# Mutating a nanobody against a Janibacter DUF3052 protein

The target is a DUF3052 domain-containing protein from Janibacter; the sequence shown may be just one domain of it. The site spans loops, a stretch of strand and nearby helices, mixing hydrophobic and charged side chains.

Target sequence: MTGESTEQGDDIARDAVAKLGFTKEQIVQEYGWDDDVDEALRLAIEDVVGDPIEDESYTGVVDAVILWWRDGDGDLTDALVDTLGTLAEGSSIVLLTPRPGQPEEVDPSEVDEAATTAGLHTSGNVMCSEHWVATRLAARKGVA

Starting nanobody (VHH, 112 residues): EVQLVESGGGLVQAGGSLRLSCVASGIDFDLDAMAWYRQPPGNERDWVATIVGPDIRYADSVKGRFTVSRDNAKNTLYLQMNSLEPEDTATYYCWDIEESIWGQGTLVTVSS

Predicted structure:
């Protein structure tokens, strides 16, 4: 039996940012923000990249996108496609969904199906907080 | 590759108990972030319980009756189900959150 952690949210966010591969000087754009997002994760990302996260109105090229998406937010495939417009070729999307047991949990098979339809593949999940799981999505390698 | 195999399901009378097992096999397996789901006949899959490190959470419908545990030496996740009711009838699945893989499921039938 392990002891409990009282700073679990901050530790999880720092670990998640490292596992998600954010690096200094990246431009990151955010979709699907609402008051339920993980602010500790957002701040940890901004600390690593060195700039504020851009909102949906940003029209420049970005190095990464984070997409907050809950069951009930509509069509996940369409949401993923919408994020591709500003994303540099070969860059990645970090999809954030409520973890198992949270309200608005997303069926894990729906994520894989939507990613495939959008021309992406998943490369594992990262536990981001008590509420959120991050799925890394990337364009498939040029194998036709 | 990592595979998950559930077992321990069967027919039990209301008020009874069952213990489900989810055995993981494969190189570099880790039971740190796991969940139990269930799918009642003809219905959507429902979340039952999650274990992430020391944090264990349960659906309200099973809280106090079901207990999740793991035995890392045996690469096995357990679901102890007590005080079973007919509404607990379902196929039970384990899911590895970080690897995003499911087991094949094990059927639990609770008769009145």
């Amino acid at each position: 039996m392990t002891g409990e952690s009282t700073e679990q949210g901050d530790d999880i966010a720092r670990d998640a940012v490292a596992k998600l591969g954010f690096t200094k000087e990246q431009i990151v754009q955010e979709y699907g923000w609402d008051d339920d997002v993980d602010e500790a994760l957002r701040l940890a990302i901004e600390d690593v990249v060195g700039d504020p996260i851009e909102d949906e109105s940003y029209t420049g090229v970005v190095d990464a996108v984070i997409l907050w998406w809950r069951d009930g937010d509509g069509d996940l495939t369409d949401a993923l496609v919408d994020t591709l417009g500003t994303l540099a070729e070969g860059s990645s999307i970090v999809l954030l969904t409520p973890r198992p047991g949270q309200p608005e949990e997303v069926d894990p098979s729906e994520v894989d199906e939507a990613a495939t339809t959008a021309g992406l593949h998943t490369s594992g999940n990262v536990m981001c907080s008590e509420h959120w799981v991050a799925t890394r999505l990337a364009a498939r390698k040029g194998v036709a | 590759e990592v595979q998950l195999v559930e077992s321990g399901g069967g027919l039990v009378q209301a008020g009874g108990s069952l213990r489900l097992s989810c055995v993981a096999s494969g190189i570099d397996f880790d039971l740190d972030a796991m969940a139990w789901y269930r799918q009642p006949p003809g219905n959507e899959r429902d979340w039952v319980a999650t274990i992430v490190g020391p944090d264990i959470r349960y659906a309200d419908s099973v809280k106090g009756r079901f207990t999740v545990s793991r035995d890392n030496a045996k690469n096995t996740l357990y679901l102890q189900m007590n005080s079973l009711e007919p509404e607990d009838t379902a196929t039970y699945y384990c899911w590895d959150i970080e690897e995003s893989i499911w087991g094949q499921g094990t059927l639990v039938t609770v008769s009145s």

Every structure and outcome here is a computer prediction, untested in the laboratory. Numbering is sequential along each chain, without an antibody scheme. Mutations are always in the binder, and each mutant is built from and compared with the working design, the best so far.

## Mutant 1: P54G + I97M

What happens with glycine in CDR2 and methionine in CDR3?

Result: Predicted affinity decreases, and the mutant cannot be placed reliably. Binder Ile97 packs against target Pro100 and Met127, while binder Pro54 has no lasting contact. Both replacements are more flexible, which may make the loops harder to hold in place.

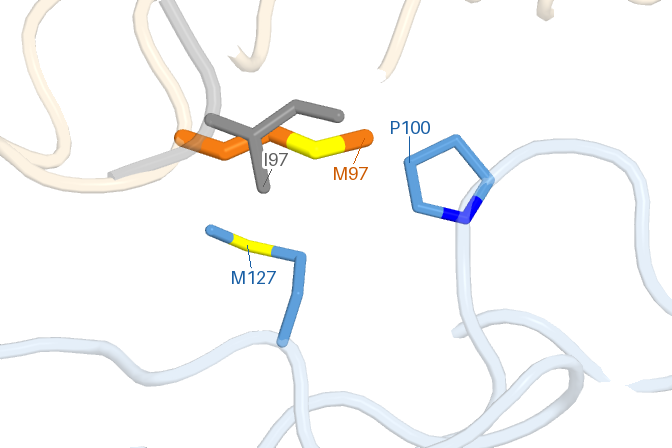
I97M beside target Pro100 and Met127, with the old side chain gray, the new one orange and target residues blue. Each close-up shows one of several predicted models, with close polar atoms joined by dashes; the text follows the consensus of the predictions, so the two can differ.

## Mutant 2: V52W + I97L

How do tryptophan in CDR2 and leucine in CDR3 compare?

Result: The modelled interaction gets stronger, and this becomes the working design. Binder Val52 touches target Arg99 and Met127, whereas Trp52 spans Ile12 and Met127. Binder Leu97 keeps isoleucine's contacts, including a backbone hydrogen bond to target Asn125, and adds packing on Asn125 and Val133. Together they plausibly cover more hydrophobic surface.

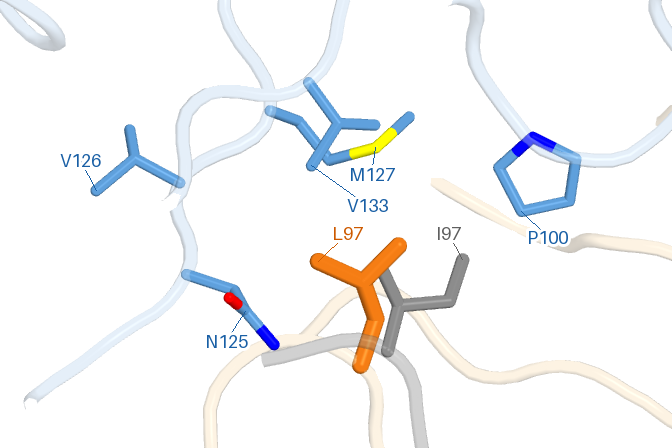
I97L with target Pro100, Asn125, Met127 and Val133.

## Mutant 3: A33P + T50L + R57E

What follows from a CDR1 proline, plus leucine and a charge reversal in CDR2?

Result: Predicted affinity is about unchanged, so the working design stays. Binder Pro33 and Leu50 turn glancing contacts into packing, Pro33 on target Met127 and Leu50 on Arg99 and Pro100. Binder Glu57 replaces a like-charge approach to target Arg99 with a salt bridge. However, the binder loses its bridges from Arg57 to target Glu130 and from Asp55 to Arg99, so gains and losses may cancel.

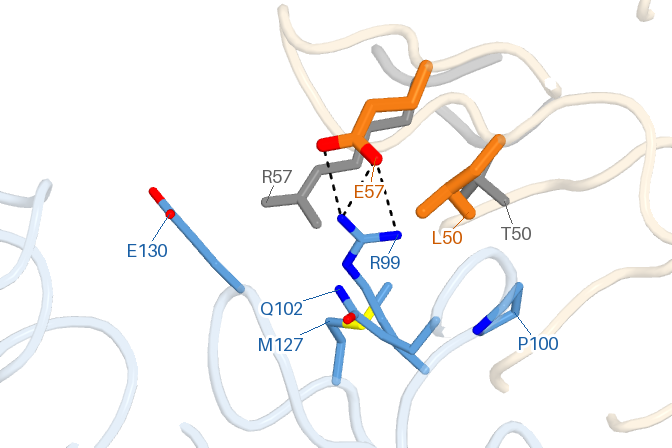
R57E + T50L near target Arg99, Pro100 and Glu130.

## Mutant 4: W52F + D55N + E98M

What if a smaller ring accompanies the removal of two acids?

Result: Predicted affinity decreases sharply, with no dependable pose. Phenylalanine offers less surface than binder Trp52 for target Ile12 and Met127, and asparagine cannot reproduce binder Asp55's salt bridge to target Arg99. Binder Glu98 only grazes target Asn125 beforehand. The causes cannot be separated.

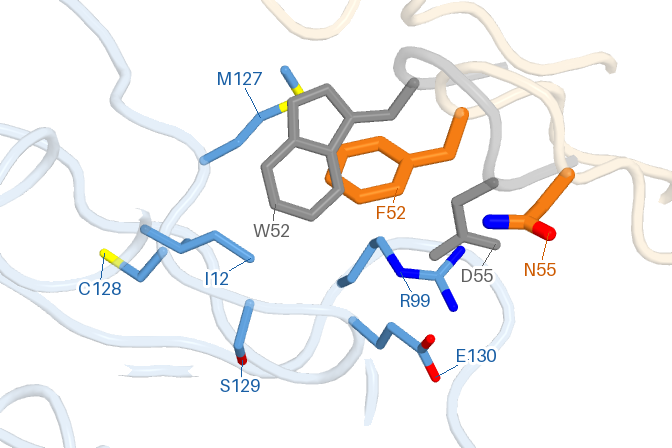
W52F + D55N near target Ile12, Arg99 and Met127.

## Mutant 5: D55E + E98I

How do a longer CDR2 acid and a hydrophobic CDR3 residue fare?

Result: The mutant comes out far behind in the prediction, and its placement is uncertain. Binder Glu55 keeps the charge that pairs with target Arg99 but lengthens its reach, while Ile98 puts a nonpolar group near target Asn125. The earlier contacts do not explain so large a loss.

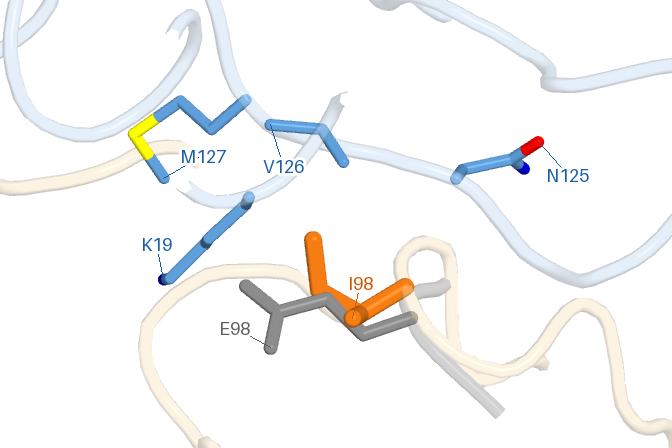
E98I near target Asn125 and Met127.

## Mutant 6: D55G + R57S + E98N

What do three smaller, uncharged residues do?

Result: They are expected to hurt. Binder Gly55 loses the bridge to target Arg99, and Ser57 trades arginine's bridge to target Glu130 for a hydrogen bond to Arg99. Binder Asn98 gains hydrogen bonds to the target Asn125 backbone, but Tyr37 loses one to target Glu105. The new bonds apparently do not compensate.

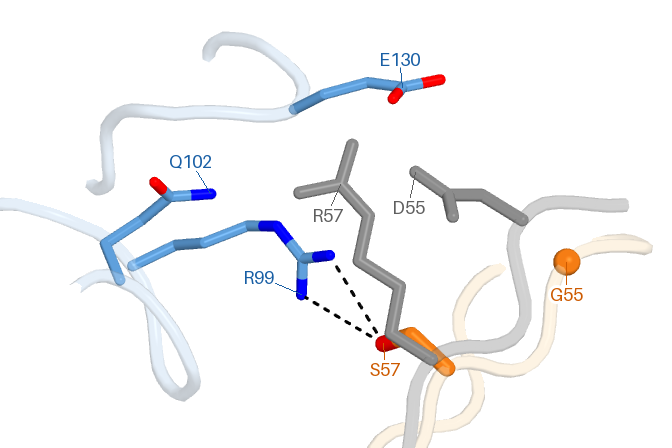
R57S + D55G near target Arg99 and Glu130.

## Mutant 7: F29I + T50L + L97I

What comes of an aliphatic substitution in each CDR?

Result: Predicted affinity increases, making this the working design. Binder Leu50 packs on target Arg99, which threonine only brushes, plausibly suiting arginine's hydrocarbon stem. Yet binder Ile97 keeps only the bond to target Asn125 and packing on Met127, and Arg57 loses its bridge to target Glu130. Binder position 29 has no stable contact either way, so the contacts explain the gain only partly.

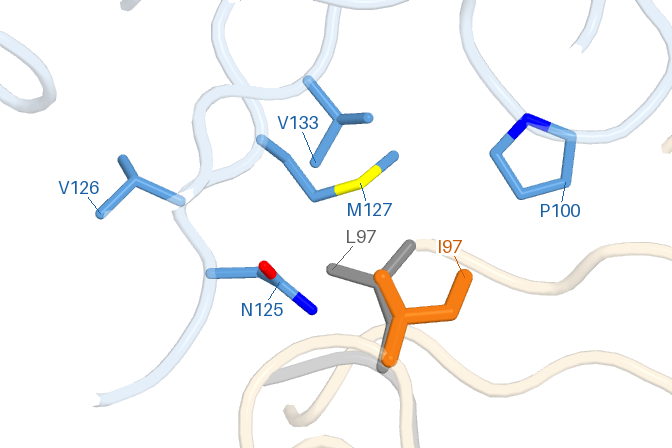
L97I with target Pro100, Asn125, Met127 and Val133.

## Mutant 8: W52Y + D55Y

How does CDR2 fare with two tyrosines?

Result: The modelled interaction gets weaker. Binder Tyr52 keeps target Ile12 and Met127 but misses Ser129, which tryptophan reaches in the working design. Binder Tyr55 exchanges the bridge to target Arg99 for packing on Ile12. These losses seem to outweigh binder Arg57's restored bridge to target Glu130.

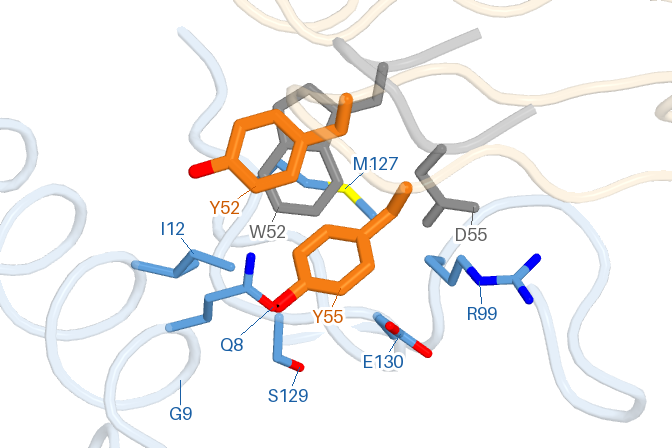
W52Y + D55Y near target Ile12, Arg99, Met127 and Ser129.

## Mutant 9: I97L + E98T + S100N

What happens when three CDR3 residues change together?

Result: The prediction comes out about level, and the working design stays. Binder Leu97 regains packing on target Pro100, Asn125 and Val133. Binder Thr98 preserves glutamate's backbone bond with target Asn125, and Asn100 adds a hydrogen bond to target Asp112. Possibly offsetting this, binder Leu50 loses target Arg99 and Trp52 loses target Ser129.

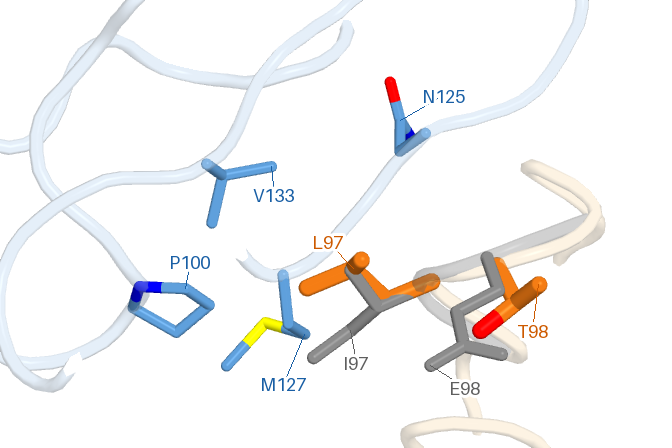
I97L + E98T with target Pro100, Asn125, Met127 and Val133.

## Mutant 10: W52V + I97V + E98T

What is the effect of three small, branched side chains?

Result: Predicted affinity decreases greatly, and no trustworthy pose emerges. Binder Trp52 and Ile97 both rest on target Met127, so shrinking both may leave it poorly covered. Binder Thr98, tolerated in mutant 9, is a less likely cause.

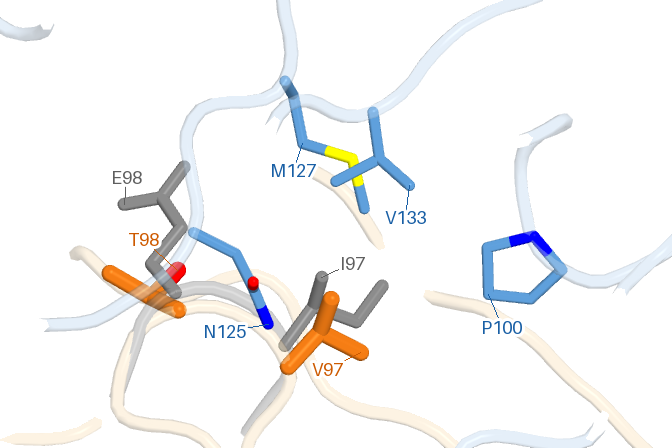
I97V + E98T near target Pro100, Asn125 and Met127.

## Mutant 11: A33V + L50T

What if a CDR1 residue grows while a CDR2 residue shrinks?

Result: The pair is expected to hurt badly. Binder Val33 touches target Met127 as alanine does. Binder Thr50 gives up leucine's packing on target Arg99, although Trp52 and Arg57 now lean on that residue. Earlier working designs tolerate Thr50, and the contacts leave the size of the drop unexplained.

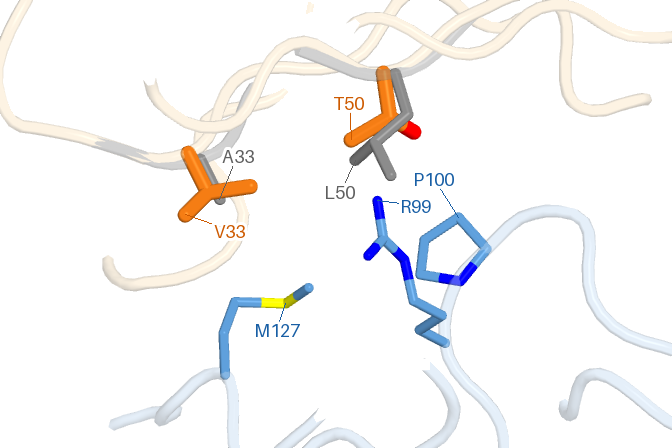
L50T + A33V near target Arg99, Pro100 and Met127.

## Mutant 12: W95R + I97V + S100R

How does CDR3 respond to two arginines and a valine?

Result: The mutant comes out behind in the prediction. Binder Arg100 goes well beyond serine's light touch, bridging to target Asp112 and hydrogen bonding to Asn125. But binder Arg95 keeps only target Pro108 of the two prolines tryptophan touches, and Val97 shifts from target Met127 to Pro100. The added polar contacts may not repay the lost hydrophobic bulk.

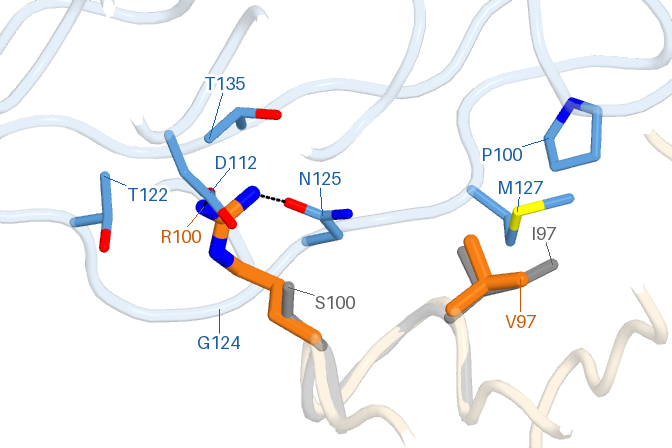
S100R + I97V near target Pro100, Asp112, Asn125 and Met127.

## Mutant 13: W95N + E98H

What do asparagine and histidine do in CDR3?

Result: The modelled interaction gets much weaker, with no well-defined placement. Binder Trp95 lies against target Pro100 and Pro108, and asparagine lacks the broad aromatic face that suits proline rings. Binder His98 may also disturb the backbone pairing with target Asn125.

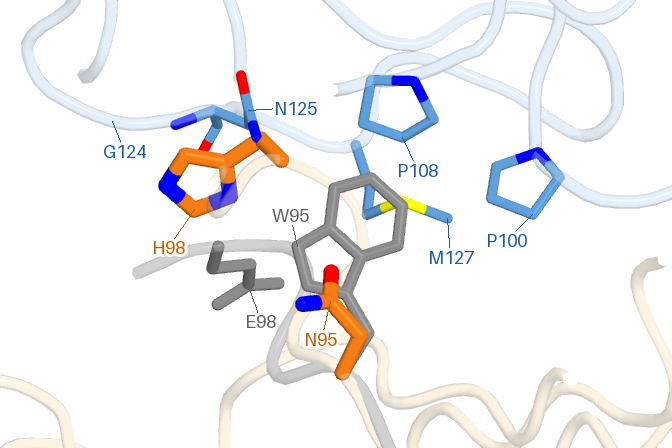
E98H + W95N laid onto the earlier design's pose, near target Pro100, Pro108 and Asn125.

## Mutant 14: W52H + I97V

How does a small polar ring fare alongside valine?

Result: Predicted affinity decreases. Binder His52 retains target Met127 but loses Ile12 and Ser129, and Asp55 loses its bridge to target Arg99. Binder Val97 adds contacts with target Pro100 and Val133, so the smaller ring is the likelier cause, though it is not tested alone.

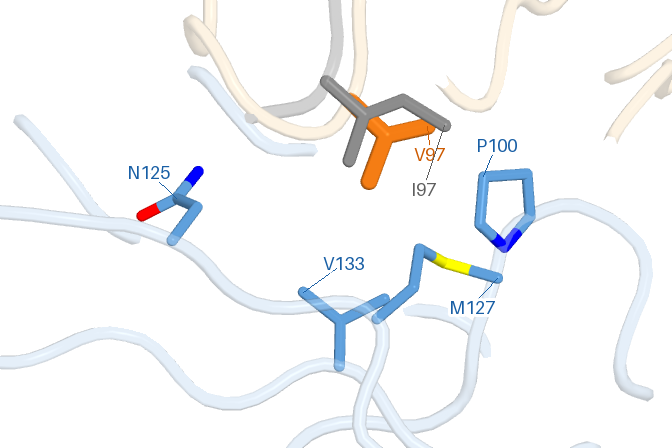
I97V with target Pro100, Asn125, Met127 and Val133.

## Mutant 15: D28T + L50T + W52V

What follows from a CDR1 threonine and two smaller CDR2 residues?

Result: The mutant falls far behind in the prediction and cannot be positioned with confidence. Binder Asp28 has no lasting contact to lose. Shrinking binder Leu50 and Trp52 probably removes cover from target Arg99, Ile12 and Met127.

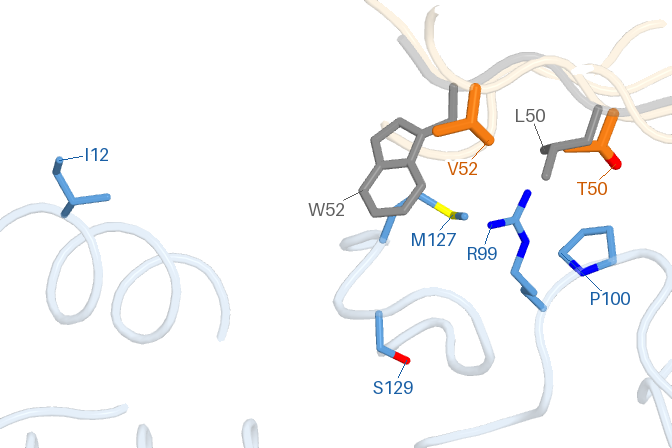
W52V + L50T near target Ile12, Arg99 and Met127.

## Mutant 16: L50A + I97Y

What if CDR2 loses bulk while CDR3 gains it?

Result: The exchange is expected to hurt. Binder Ala50 loses target Arg99 and only skims Pro100. Binder Tyr97 adds packing on target Pro100 and Asn125 and pairs with the Asn125 backbone, but binder Glu98 loses its own pairing there. The ring may rearrange the loop without making up for the missing leucine.

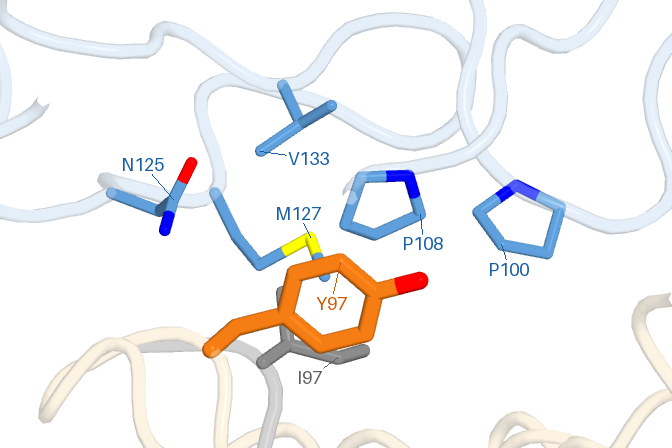
I97Y with target Pro100, Asn125 and Met127.

## Mutant 17: D28S + W52V + E98S

How do two serines and a valine compare?

Result: Predicted affinity decreases steeply, and the pose is unresolved. Binder position 28 has no stable contact beforehand, and Glu98 bonds to target Asn125 through its backbone, which serine also has. Losing binder Trp52's cover of target Ile12 and Met127 is the likeliest cause, since mutants 10 and 15 share W52V and fare similarly.

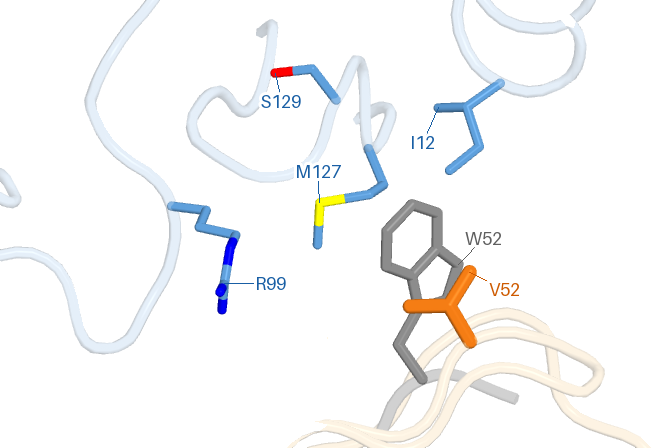
W52V near target Ile12, Arg99, Met127 and Ser129.

## Mutant 18: R57Y + I97L + E98T

What does a CDR2 tyrosine do alongside leucine and threonine in CDR3?

Result: The mutant comes out ahead in the prediction and becomes the working design. Binder Tyr57 packs on target Arg99, removing arginine's like-charge approach, although Asp55 loses its bridge there. Binder Leu97 adds target Pro100, Asn125 and Val133, while Thr98 keeps the backbone pairing. Mutant 9 shares both CDR3 mutations without a gain, which points to tyrosine, but its additional S100N prevents a clean comparison.

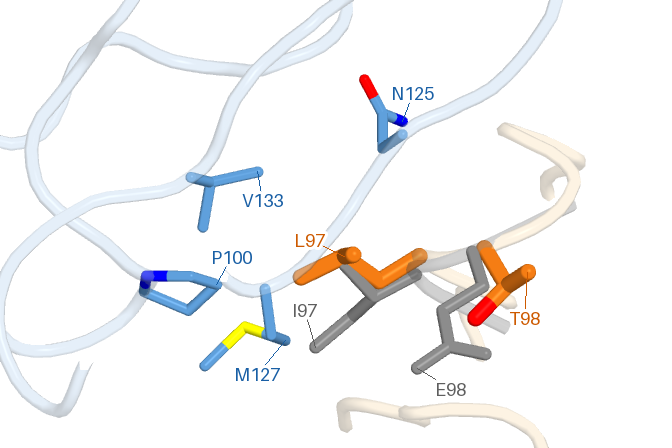
I97L + E98T with target Pro100, Asn125, Met127 and Val133.

## The final design

Mutant 18 is the best overall, carrying F29I + T50L + V52W + R57Y + I97L + E98T. Its predicted affinity is far above that of the start, with moderate confidence in the modelled interface.

Final sequence: EVQLVESGGGLVQAGGSLRLSCVASGIDIDLDAMAWYRQPPGNERDWVALIWGPDIYYADSVKGRFTVSRDNAKNTLYLQMNSLEPEDTATYYCWDLTESIWGQGTLVTVSS

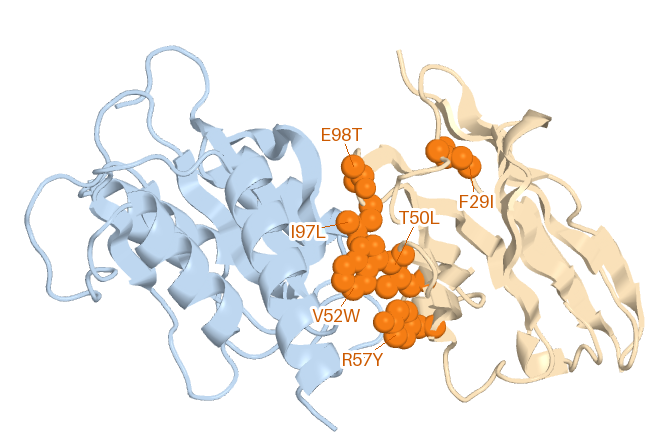
The final complex, with the target pale blue, the binder pale orange and side chains that differ from the start as orange spheres.

## What this target wants

The predictions favor hydrophobic cover around target Met127: tryptophan at binder position 52, reaching target Ile12, and leucine or isoleucine at 97. Binder positions 97 and 98 hydrogen bond through their backbones to target Asn125, with threonine or glutamate accepted at 98. Near target Arg99, the favored combination is binder Leu50 and Tyr57.

Binder Trp47, Trp95 and Trp102 supply aromatic faces for target Pro100 and Pro108. In the framework, binder Tyr37 hydrogen bonds to target Glu105 and Arg45 pairs with target Asp107, though neither is varied here.

The predictions disfavor shrinking binder positions 50 or 52 and replacing Trp95 with a polar residue. Every mutant replacing binder Asp55 also falls behind, although its salt bridge is absent from the final model. Because mutations always come in groups, these preferences remain inferences.